Minibinder design against an archaeal SET domain methyltransferase

The binder covers a lysine-rich surface of the target, an archaeal SET domain-containing protein-lysine N-methyltransferase. The site combines strands and loops near the N-terminus with a short helical stretch and loops from further along the chain. All structures and binding outcomes here are computed predictions, with no experimental affinity measurements behind them.

Target sequence: MSMNVIVKKSGIERKGVFAKKDFKEGEVVIIWKPKKIVSKKERKKLPKDEQNHTAPTGDGRYIVMGVPERYVNHSCNPNTYAKNNSSIALNNIRKGEEITCDYSISGIDDWTMKCLCGSKNCRKKVYGNFFKLPKRLQKKYVPYLKDWFKEKFKNKLKEQK

Starting binder, 63 residues: LEELIEELVGKSREIKEARGEDPDLEEFIDELVIDAIIDRDDLSFEEQVRVQDSVVRRVLSSN

In silico complex, binder last:
């Protein structure tokens, strides 16, 4: 587990990831160490808990998240985004703050979940598909999209303008 | 707090001994510690950090 974050009780879910030190905007907060990479078929054969802790790689496969990244909770007002197998600070993060991300960023899957993040701007429902976000939010998130996502959906992203 | 750390270090060393070079060993130990502190509302943030750091240092960083 990273020496810069701790997993402990969260107000969002049972477990959450918390900063052990201050992070500056753009700093790497968590370096992900995926347990394995699985096909879409193999993903469906995983225990349900494991399936819920996967992320697409853009080539039809999924990484299986390890500790601590699997415990990073969703927030509609996140302080990190995922890129390059890392959680990267969206803004300055203070020691003791919960590390969160917006699960919809670079998402390609047709799932939904009830949002418990408690943010004033809470969307109440989180979509696993980026393009189901309100258009204003999609435009805001373009700089934080994974490179494979930008390339795969470049034409659809141009239509937003 | 040290009694909790010593208990977790002991349990973690038993797991390490039993599993040898299991590629999932670090995750098992991390989860053991997480589960031990998750409902300890009596522990401060700093105390929880000390527990996790102490087990990692003594078990996963030792020879």
């Amino acid at each position: 587990m990273s020496m810069n974050v701790i997993v402990k009780k969260s107000g969002i879910e049972r477990k959450g990831v918390f900063a052990k030190k201050d992070f500056k905007e753009g700093e790497v907060v968590i370096i992900w160490k995926p347990k394995k990479i699985v096909s879409k078929k193999e993903r469906k054969k995983l225990p349900k808990d494991e399936q819920n802790h996967t992320a697409p790689t853009g080539d039809g496969r999924y990484i299986v998240m390890g500790v601590p990244e699997r415990y990073v909770n969703h927030s509609c007002n996140p302080n990190t985004y995922a890129k390059n197998n890392s959680s990267i600070a969206l803004n300055n993060i203070r020691k003791g703050e919960e590390i969160t991300c917006d699960y919809s960023i670079s998402g390609i899957d047709d799932w939904t979940m009830k949002c418990l993040c408690g943010s004033k701007n809470c969307r109440k429902k989180v979509y696993g598909n980026f393009f189901k976000l309100p258009k204003r939010l999609q435009k805001k998130y373009v700089p934080y999209l994974k490179d494979w996502f930008k390339e795969k959906f470049k034409n659809k992203l141009k239509e937003q303008k | 707090l040290e009694e909790l750390i010593e208990e977790l270090v002991g349990k973690s060393r038993e797991i390490k001994e039993a599993r040898g070079e299991d590629p999932d060993l670090e995750e098992f130990i991390d989860e053991l510690v997480i589960d031990a502190i998750i409902d300890r509302d009596d522990l401060s943030f700093e105390e929880q950090v000390r527990v996790q750091d102490s087990v990692v240092r003594r078990v996963l960083s030792s020879n």

The binder meets this surface with its second and third helices and the loop between them. Edits always refer to the binder, and each candidate is built on the running best and compared with it.

Candidate 1. I34W is predicted to weaken binding greatly. Binder Ile34, in helix 2, lies against target Met1, Val7 and Lys15. With tryptophan there, the model finds no reliable placement for the binder, which suggests that the indole is too bulky for this spot. The starting design remains the running best.

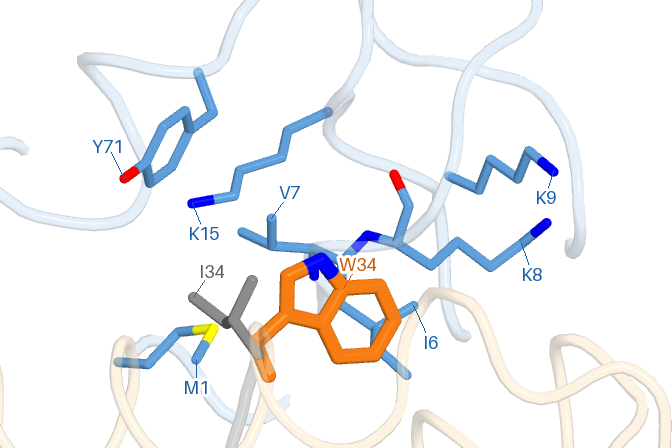
I34W laid onto the earlier design's pose near target Met1, Val7 and Lys15, with the old side chain gray, the new one orange and target residues blue. Throughout, dashed lines are the polar contacts of just the one model drawn; the description keeps to bonds found in a majority of the models.

Candidate 2. E17A, D24N and D30Q together are predicted to strengthen binding, and all three carry forward. Binder positions 17 (helix 1) and 24 (the following loop) have no lasting target contact before or after. In helix 2, Asp30 touches target Met1 and hydrogen-bonds to its backbone, whereas Gln30 rests on target Val67. Binder Ile38 also loses contact with target Lys15. These contacts do not clearly explain the gain, and no one edit can be credited.

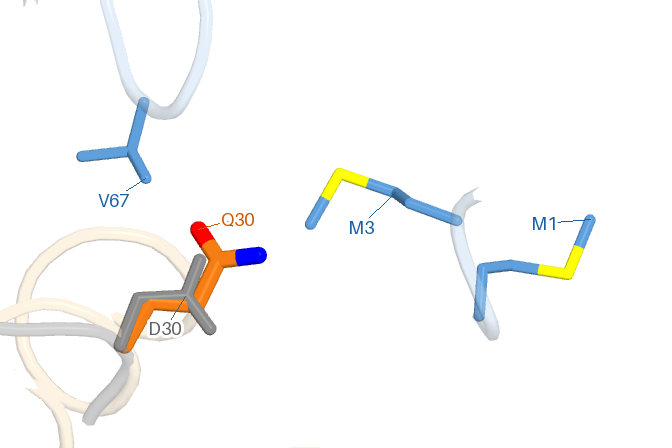
D30Q with target Met1, Met3 and Val67.

Candidate 3. With I38L, the design is more likely to bind, by the model, and becomes the running best. In the loop after helix 2, leucine keeps isoleucine's contacts with target Lys8, Lys9 and Arg14 and also reaches Lys15. Its branch sits further from the backbone, perhaps fitting better among the nonpolar stems of these basic side chains. Binder Glu27 also gains a salt bridge to target Arg70.

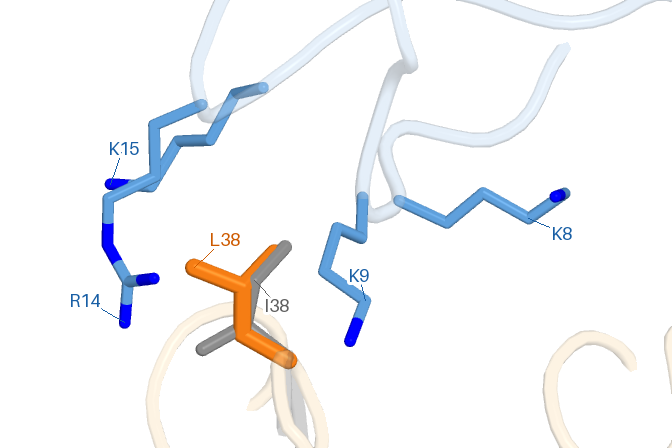
I38L with target Lys8, Lys9, Arg14 and Lys15.

Candidate 4. The combination of E27L, I34V and Q48A is predicted to diminish binding sharply and is dropped. In helix 2, Leu27 still lies on target Lys35 and Val67 but cannot form glutamate's salt bridges to Lys35 and Arg70. Binder Val34 keeps isoleucine's partners, while Ala48 in helix 3 only grazes target Lys8, where glutamine packs. Binder Glu31 and Asp35 both lose salt bridges to target Lys15. The lost pairings may outweigh a new one between binder Glu26 and target Lys33.

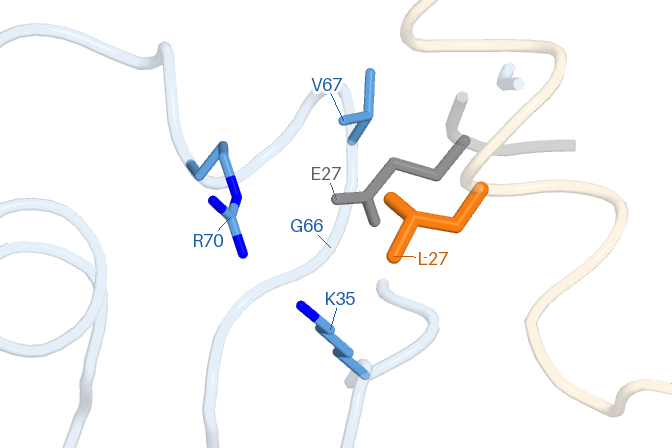
E27L with target Lys35, Gly66, Val67 and Arg70.

Candidate 5. D39E leaves the design much less likely to bind, by the model. Asp39 in the binder's loop forms a salt bridge with target Arg14, but Glu39 holds no persistent contact. Binder Gln52 also loses its hydrogen bond to the backbone of target Val7. The charge is unchanged, so the extra methylene probably misplaces the carboxylate. Asp39 stays.

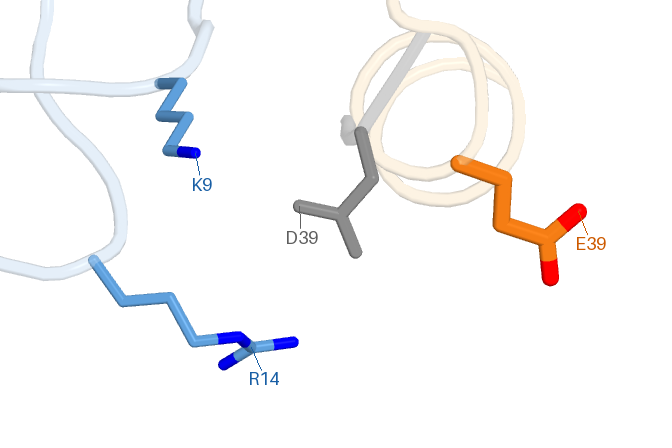
D39E with target Lys9 and Arg14.

Candidate 6. E46D leaves predicted binding about the same and is not adopted. Either acid at this helix 3 position pairs with target Lys95, whose flexible side chain presumably adjusts to the difference in length. New contacts from binder Asp39 to target Lys9 and from binder Phe45 to target Phe18 bring no clear benefit.

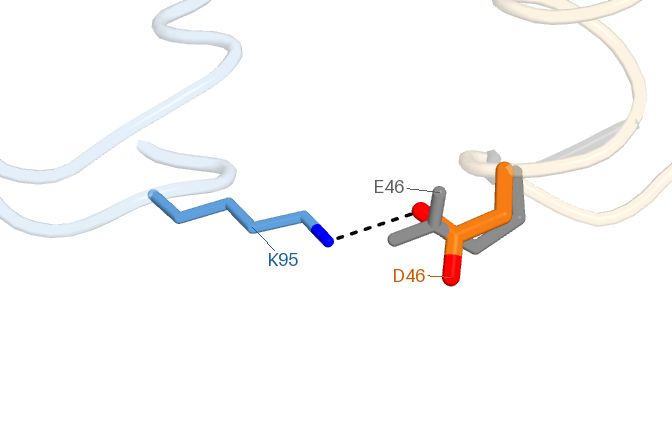
E46D with target Lys95.

Candidate 7. E27N, F28Y and L32F, all in helix 2, are predicted to boost binding and enter the running best. Asn27 trades glutamate's packing and its salt bridges to target Lys35 and Arg70 for a hydrogen bond to the backbone of target Val67. Binder Asn24 now touches target Lys35, and binder Asp39 adds a bridge to target Lys9. Positions 28 and 32 have no stable target contact before or after, though they might influence the binder's own fold. The gain belongs to the set.

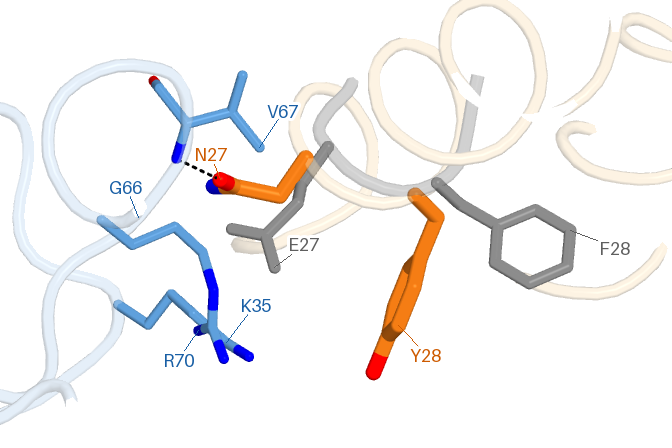
E27N and F28Y with target Lys35, Gly66, Val67 and Arg70.

Candidate 8. N27D, E31R and F45L are predicted to weaken binding substantially, and none is kept. Binder Asp27 retains the backbone hydrogen bond and adds a salt bridge to target Lys35. In helix 2, Arg31 loses glutamate's hydrogen bond to target Tyr71 and, although it pairs with target Asp49 and Glu50, brings positive charge close to Lys35 and Arg70. In helix 3, Leu45 keeps target Ile6 and Lys8 but misses Lys20, Lys95 and Gly96, which phenylalanine reaches. Repulsion and reduced packing are both plausible causes.

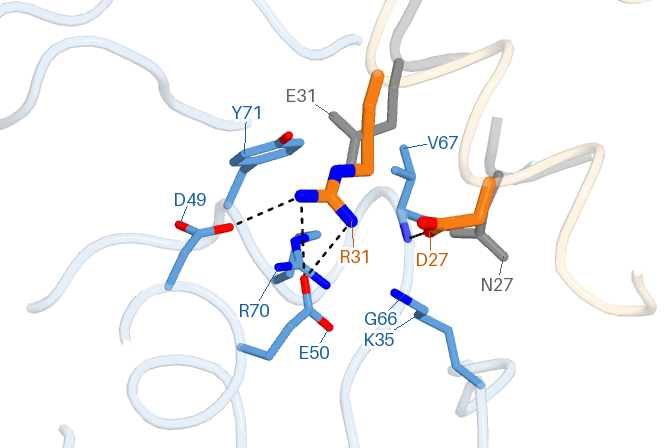
E31R and N27D with target Lys35, Asp49, Glu50, Val67, Arg70 and Tyr71.

Candidate 9. With N24Q, E31Q and I34W, the design is far less likely to bind, by the model, and is set aside. In the running best, binder Asn24 touches target Lys35, Glu31 engages target Val67 and Tyr71, and Ile34 sits on target Val7 and Lys15. The edited binder has no dependable pose. I34W alone has that effect in candidate 1, so little can be learned about the two glutamines.

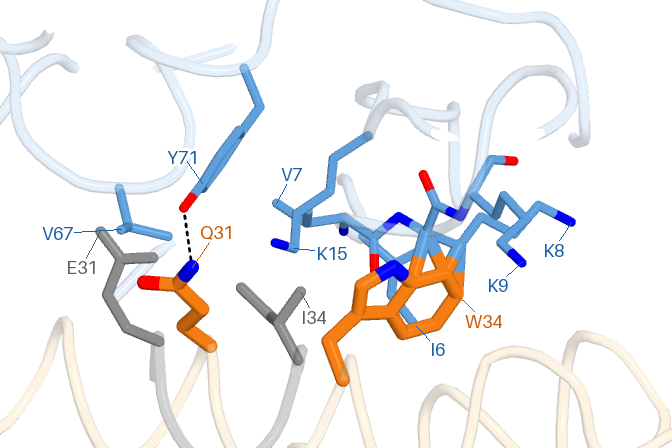
I34W and E31Q with target Val7, Lys15, Val67 and Tyr71.

Candidate 10. L38Q, D39Y and V49Q are predicted to diminish binding severely and are discarded. The edits put polar amides where binder Leu38 packs among the basic side chains and where Val49, in helix 3, covers target Ile6 and Lys20. They also remove the carboxylate that pairs with target Lys9 and Arg14. No trustworthy complex emerges, so the individual effects cannot be traced.

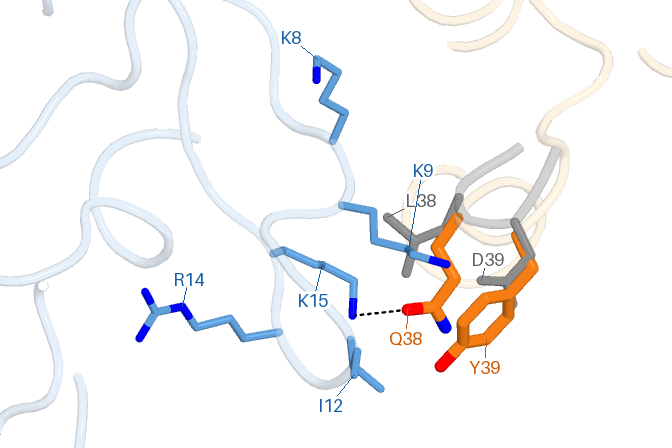
L38Q and D39Y with target Lys8, Lys9, Arg14 and Lys15.

Candidate 11. E31Y, L38S and D41N are predicted to weaken binding by a wide margin, leaving the running best unchanged. Binder Tyr31 lies against target Val67, Arg70 and Tyr71 without the hydrogen bond to Tyr71. Ser38 gains a backbone-to-backbone hydrogen bond with target Lys9 but no longer reaches Arg14. In the same loop, Asn41 merely brushes Lys9, with which aspartate pairs, and binder Asp39 loses both salt bridges. The loop's lost charge pairing is a likely contributor.

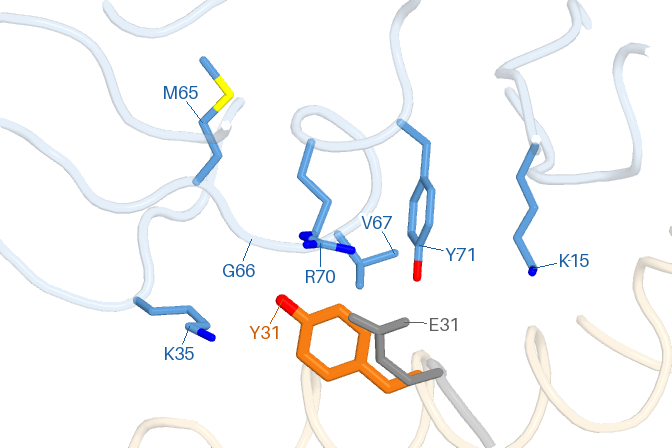
E31Y with target Lys15, Val67, Arg70 and Tyr71.

Candidate 12. I34R makes the design much less likely to bind, by the model. Isoleucine's packing on target Val7 and Lys15 gives way to a complex the model cannot place with confidence. Arginine is long and would put positive charge beside Lys15. Taken with the tryptophan result, this points to a need for a compact nonpolar residue, and Ile34 stays.

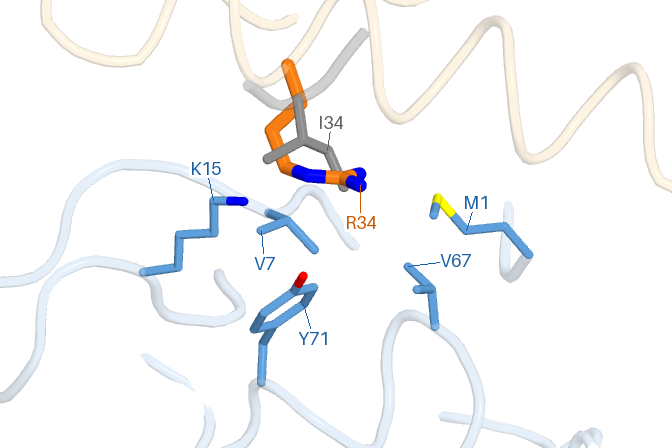
I34R with target Met1, Val7, Lys15, Val67 and Tyr71.

Candidate 13. L38D is predicted to diminish binding and is not kept. Aspartate forms a salt bridge with target Lys15 and a backbone hydrogen bond with Lys9, but gives up leucine's packing across four residues. Binder Glu31 also lets go of target Tyr71, and binder Asp39 of Lys9. Even among so many positive charges, nonpolar coverage seems worth more here than another acid.

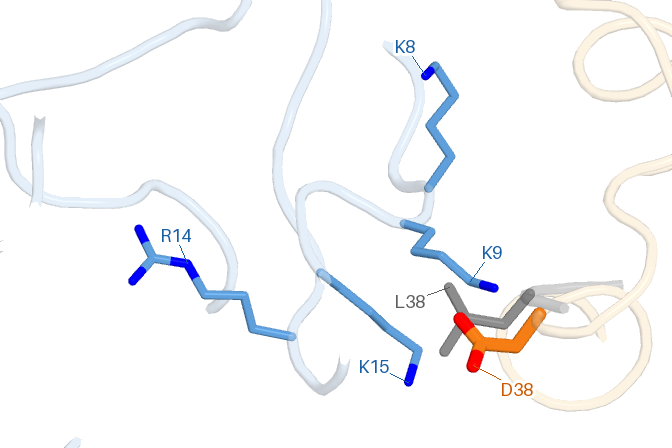
L38D with target Lys8, Lys9, Arg14 and Lys15.

Candidate 14. N24Y, E31D and D53N together are predicted to weaken binding, so the running best stands. Binder Tyr24 touches target Lys35 as asparagine does. The shorter Asp31 still hydrogen-bonds to target Tyr71 but no longer packs against it or Val67. In helix 3, Asn53 replaces a salt bridge to target Lys20 with a hydrogen bond. Either loss could contribute.

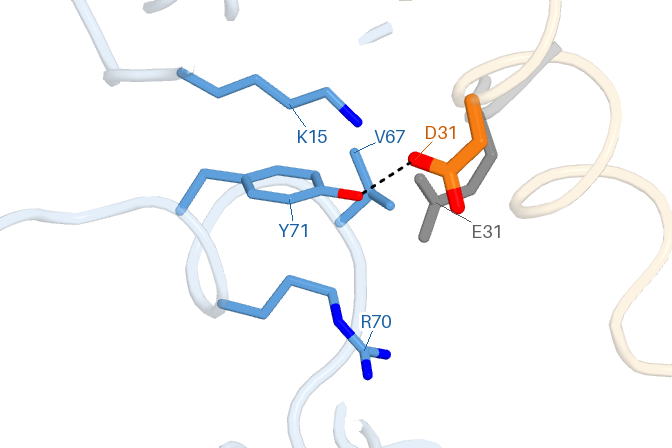
E31D with target Lys15, Val67, Arg70 and Tyr71.

Candidate 15. With F45Y, the design is less likely to bind, by the model, and Phe45 is retained. Tyrosine keeps target Ile6 and Lys8 and hydrogen-bonds to the backbone of Ala19, but loses Lys20, Lys95 and Gly96. Binder Glu31 also parts from target Tyr71. Accommodating the hydroxyl may shift the ring off its broader seat.

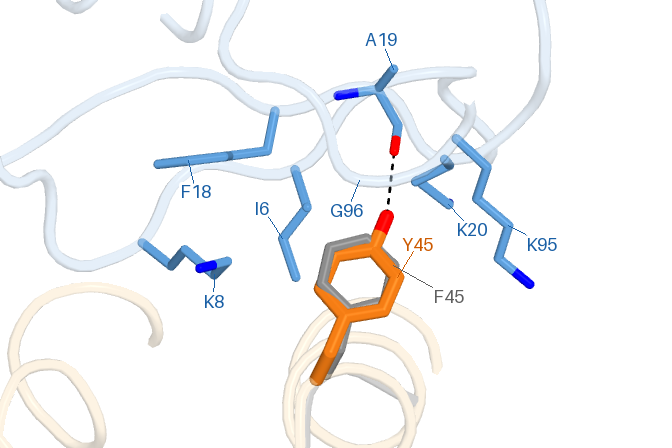
F45Y with target Ile6, Lys8, Ala19, Lys20, Lys95 and Gly96.

Candidate 16. N27E, D35L and L38F are predicted to diminish binding strongly and are not carried forward. Binder Glu27 rests on target Lys35, Gly66 and Val67 without asparagine's backbone hydrogen bond. In helix 2, Leu35 scarcely meets target Lys15, aspartate's salt-bridge partner. Binder Phe38 keeps all of leucine's neighbors and adds a backbone hydrogen bond to target Lys9. Binder Asn24 and Glu31 lose their packing, which suggests that helix 2 sits less well overall.

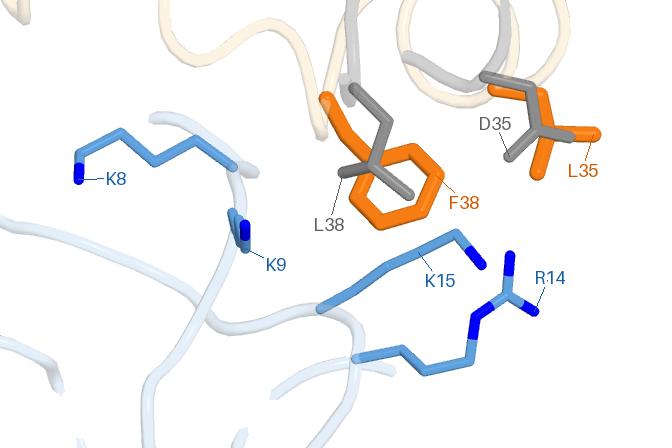
L38F and D35L with target Lys8, Lys9, Arg14 and Lys15.

Candidate 17. L38K is predicted to weaken binding, and Leu38 stays. Lysine makes only glancing contact with target Lys9 and Lys15 in place of leucine's broad packing, and neighboring binder Asp39 loses its bridge to target Arg14. The basic patch probably repels the added positive charge.

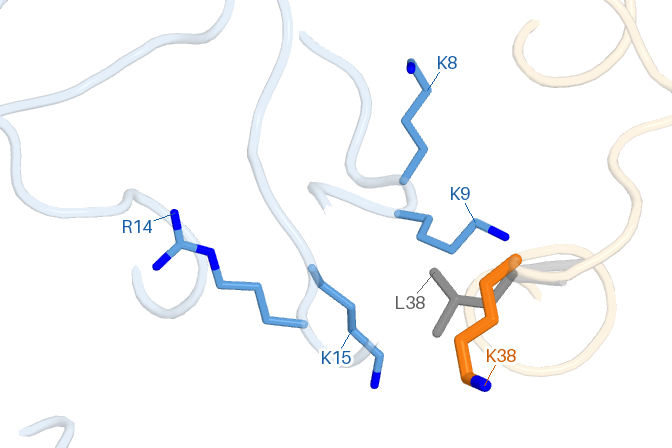
L38K with target Lys8, Lys9, Arg14 and Lys15.

Candidate 18. N24M makes no appreciable difference to predicted binding and is not adopted. Methionine lies against target Lys35 just as asparagine does, suggesting that this loop position accepts either polar or nonpolar side chains.

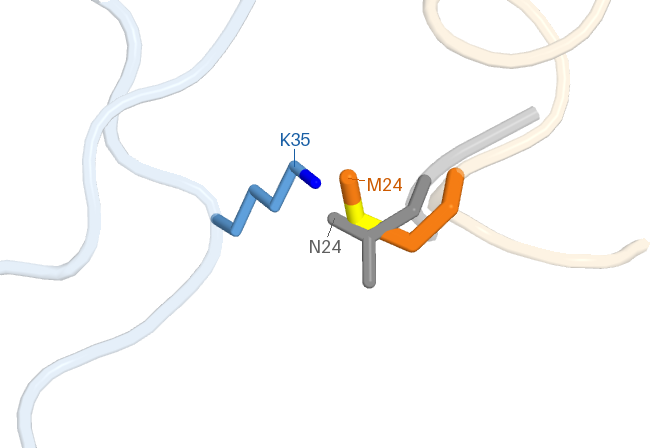
N24M with target Lys35.

The overall best is candidate 7, which carries E17A, D24N, E27N, F28Y, D30Q, L32F and I38L. By the model, it is far more likely to bind than the starting design, and its interface is predicted with confidence.

Final binder: LEELIEELVGKSREIKAARGEDPNLENYIQEFVIDAILDRDDLSFEEQVRVQDSVVRRVLSSN

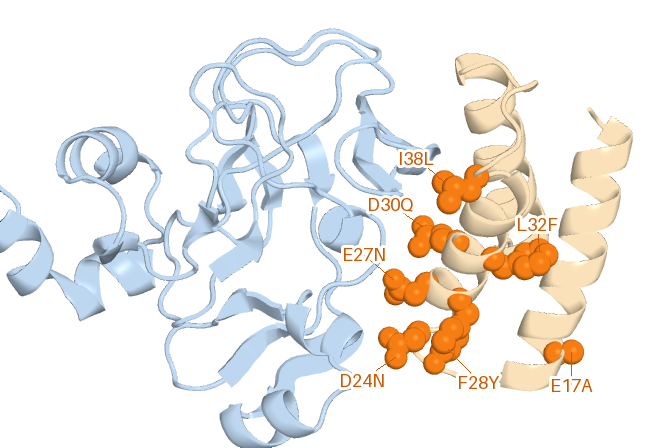
The whole final complex, with the target pale blue, the binder pale orange and side chains that differ from the start shown as orange spheres.

On this target, the predictions favor well-fitted nonpolar side chains flanked by acids. The clearest binder preferences are compact isoleucine at 34, on target Val7 and Lys15; leucine at 38, across target Lys8, Lys9, Arg14 and Lys15; phenylalanine at 45, spanning target Ile6 to Lys95; and short aspartate at 39, paired with target Lys9 and Arg14. Position 46 accepts either acid opposite target Lys95, and position 24 appears tolerant.

Other binder preferences rest on combined edits and are less certain. They include Asn27 at the backbone of target Val67, Gln30 on its side chain, Glu31 at target Tyr71, and Gln48 and Val49 on target Lys8 and Ile6 respectively. Binder Asp35, Asp41 and Asp53 likewise appear useful as partners for target Lys15, Lys9 and Lys20.

The predictions disfavor bulky or positive residues at binder position 34, either charge at 38, a longer acid at 39 and a ring hydroxyl at 45. At positions 38 and 45 in particular, they favor keeping broad packing over trading it for a new polar bond.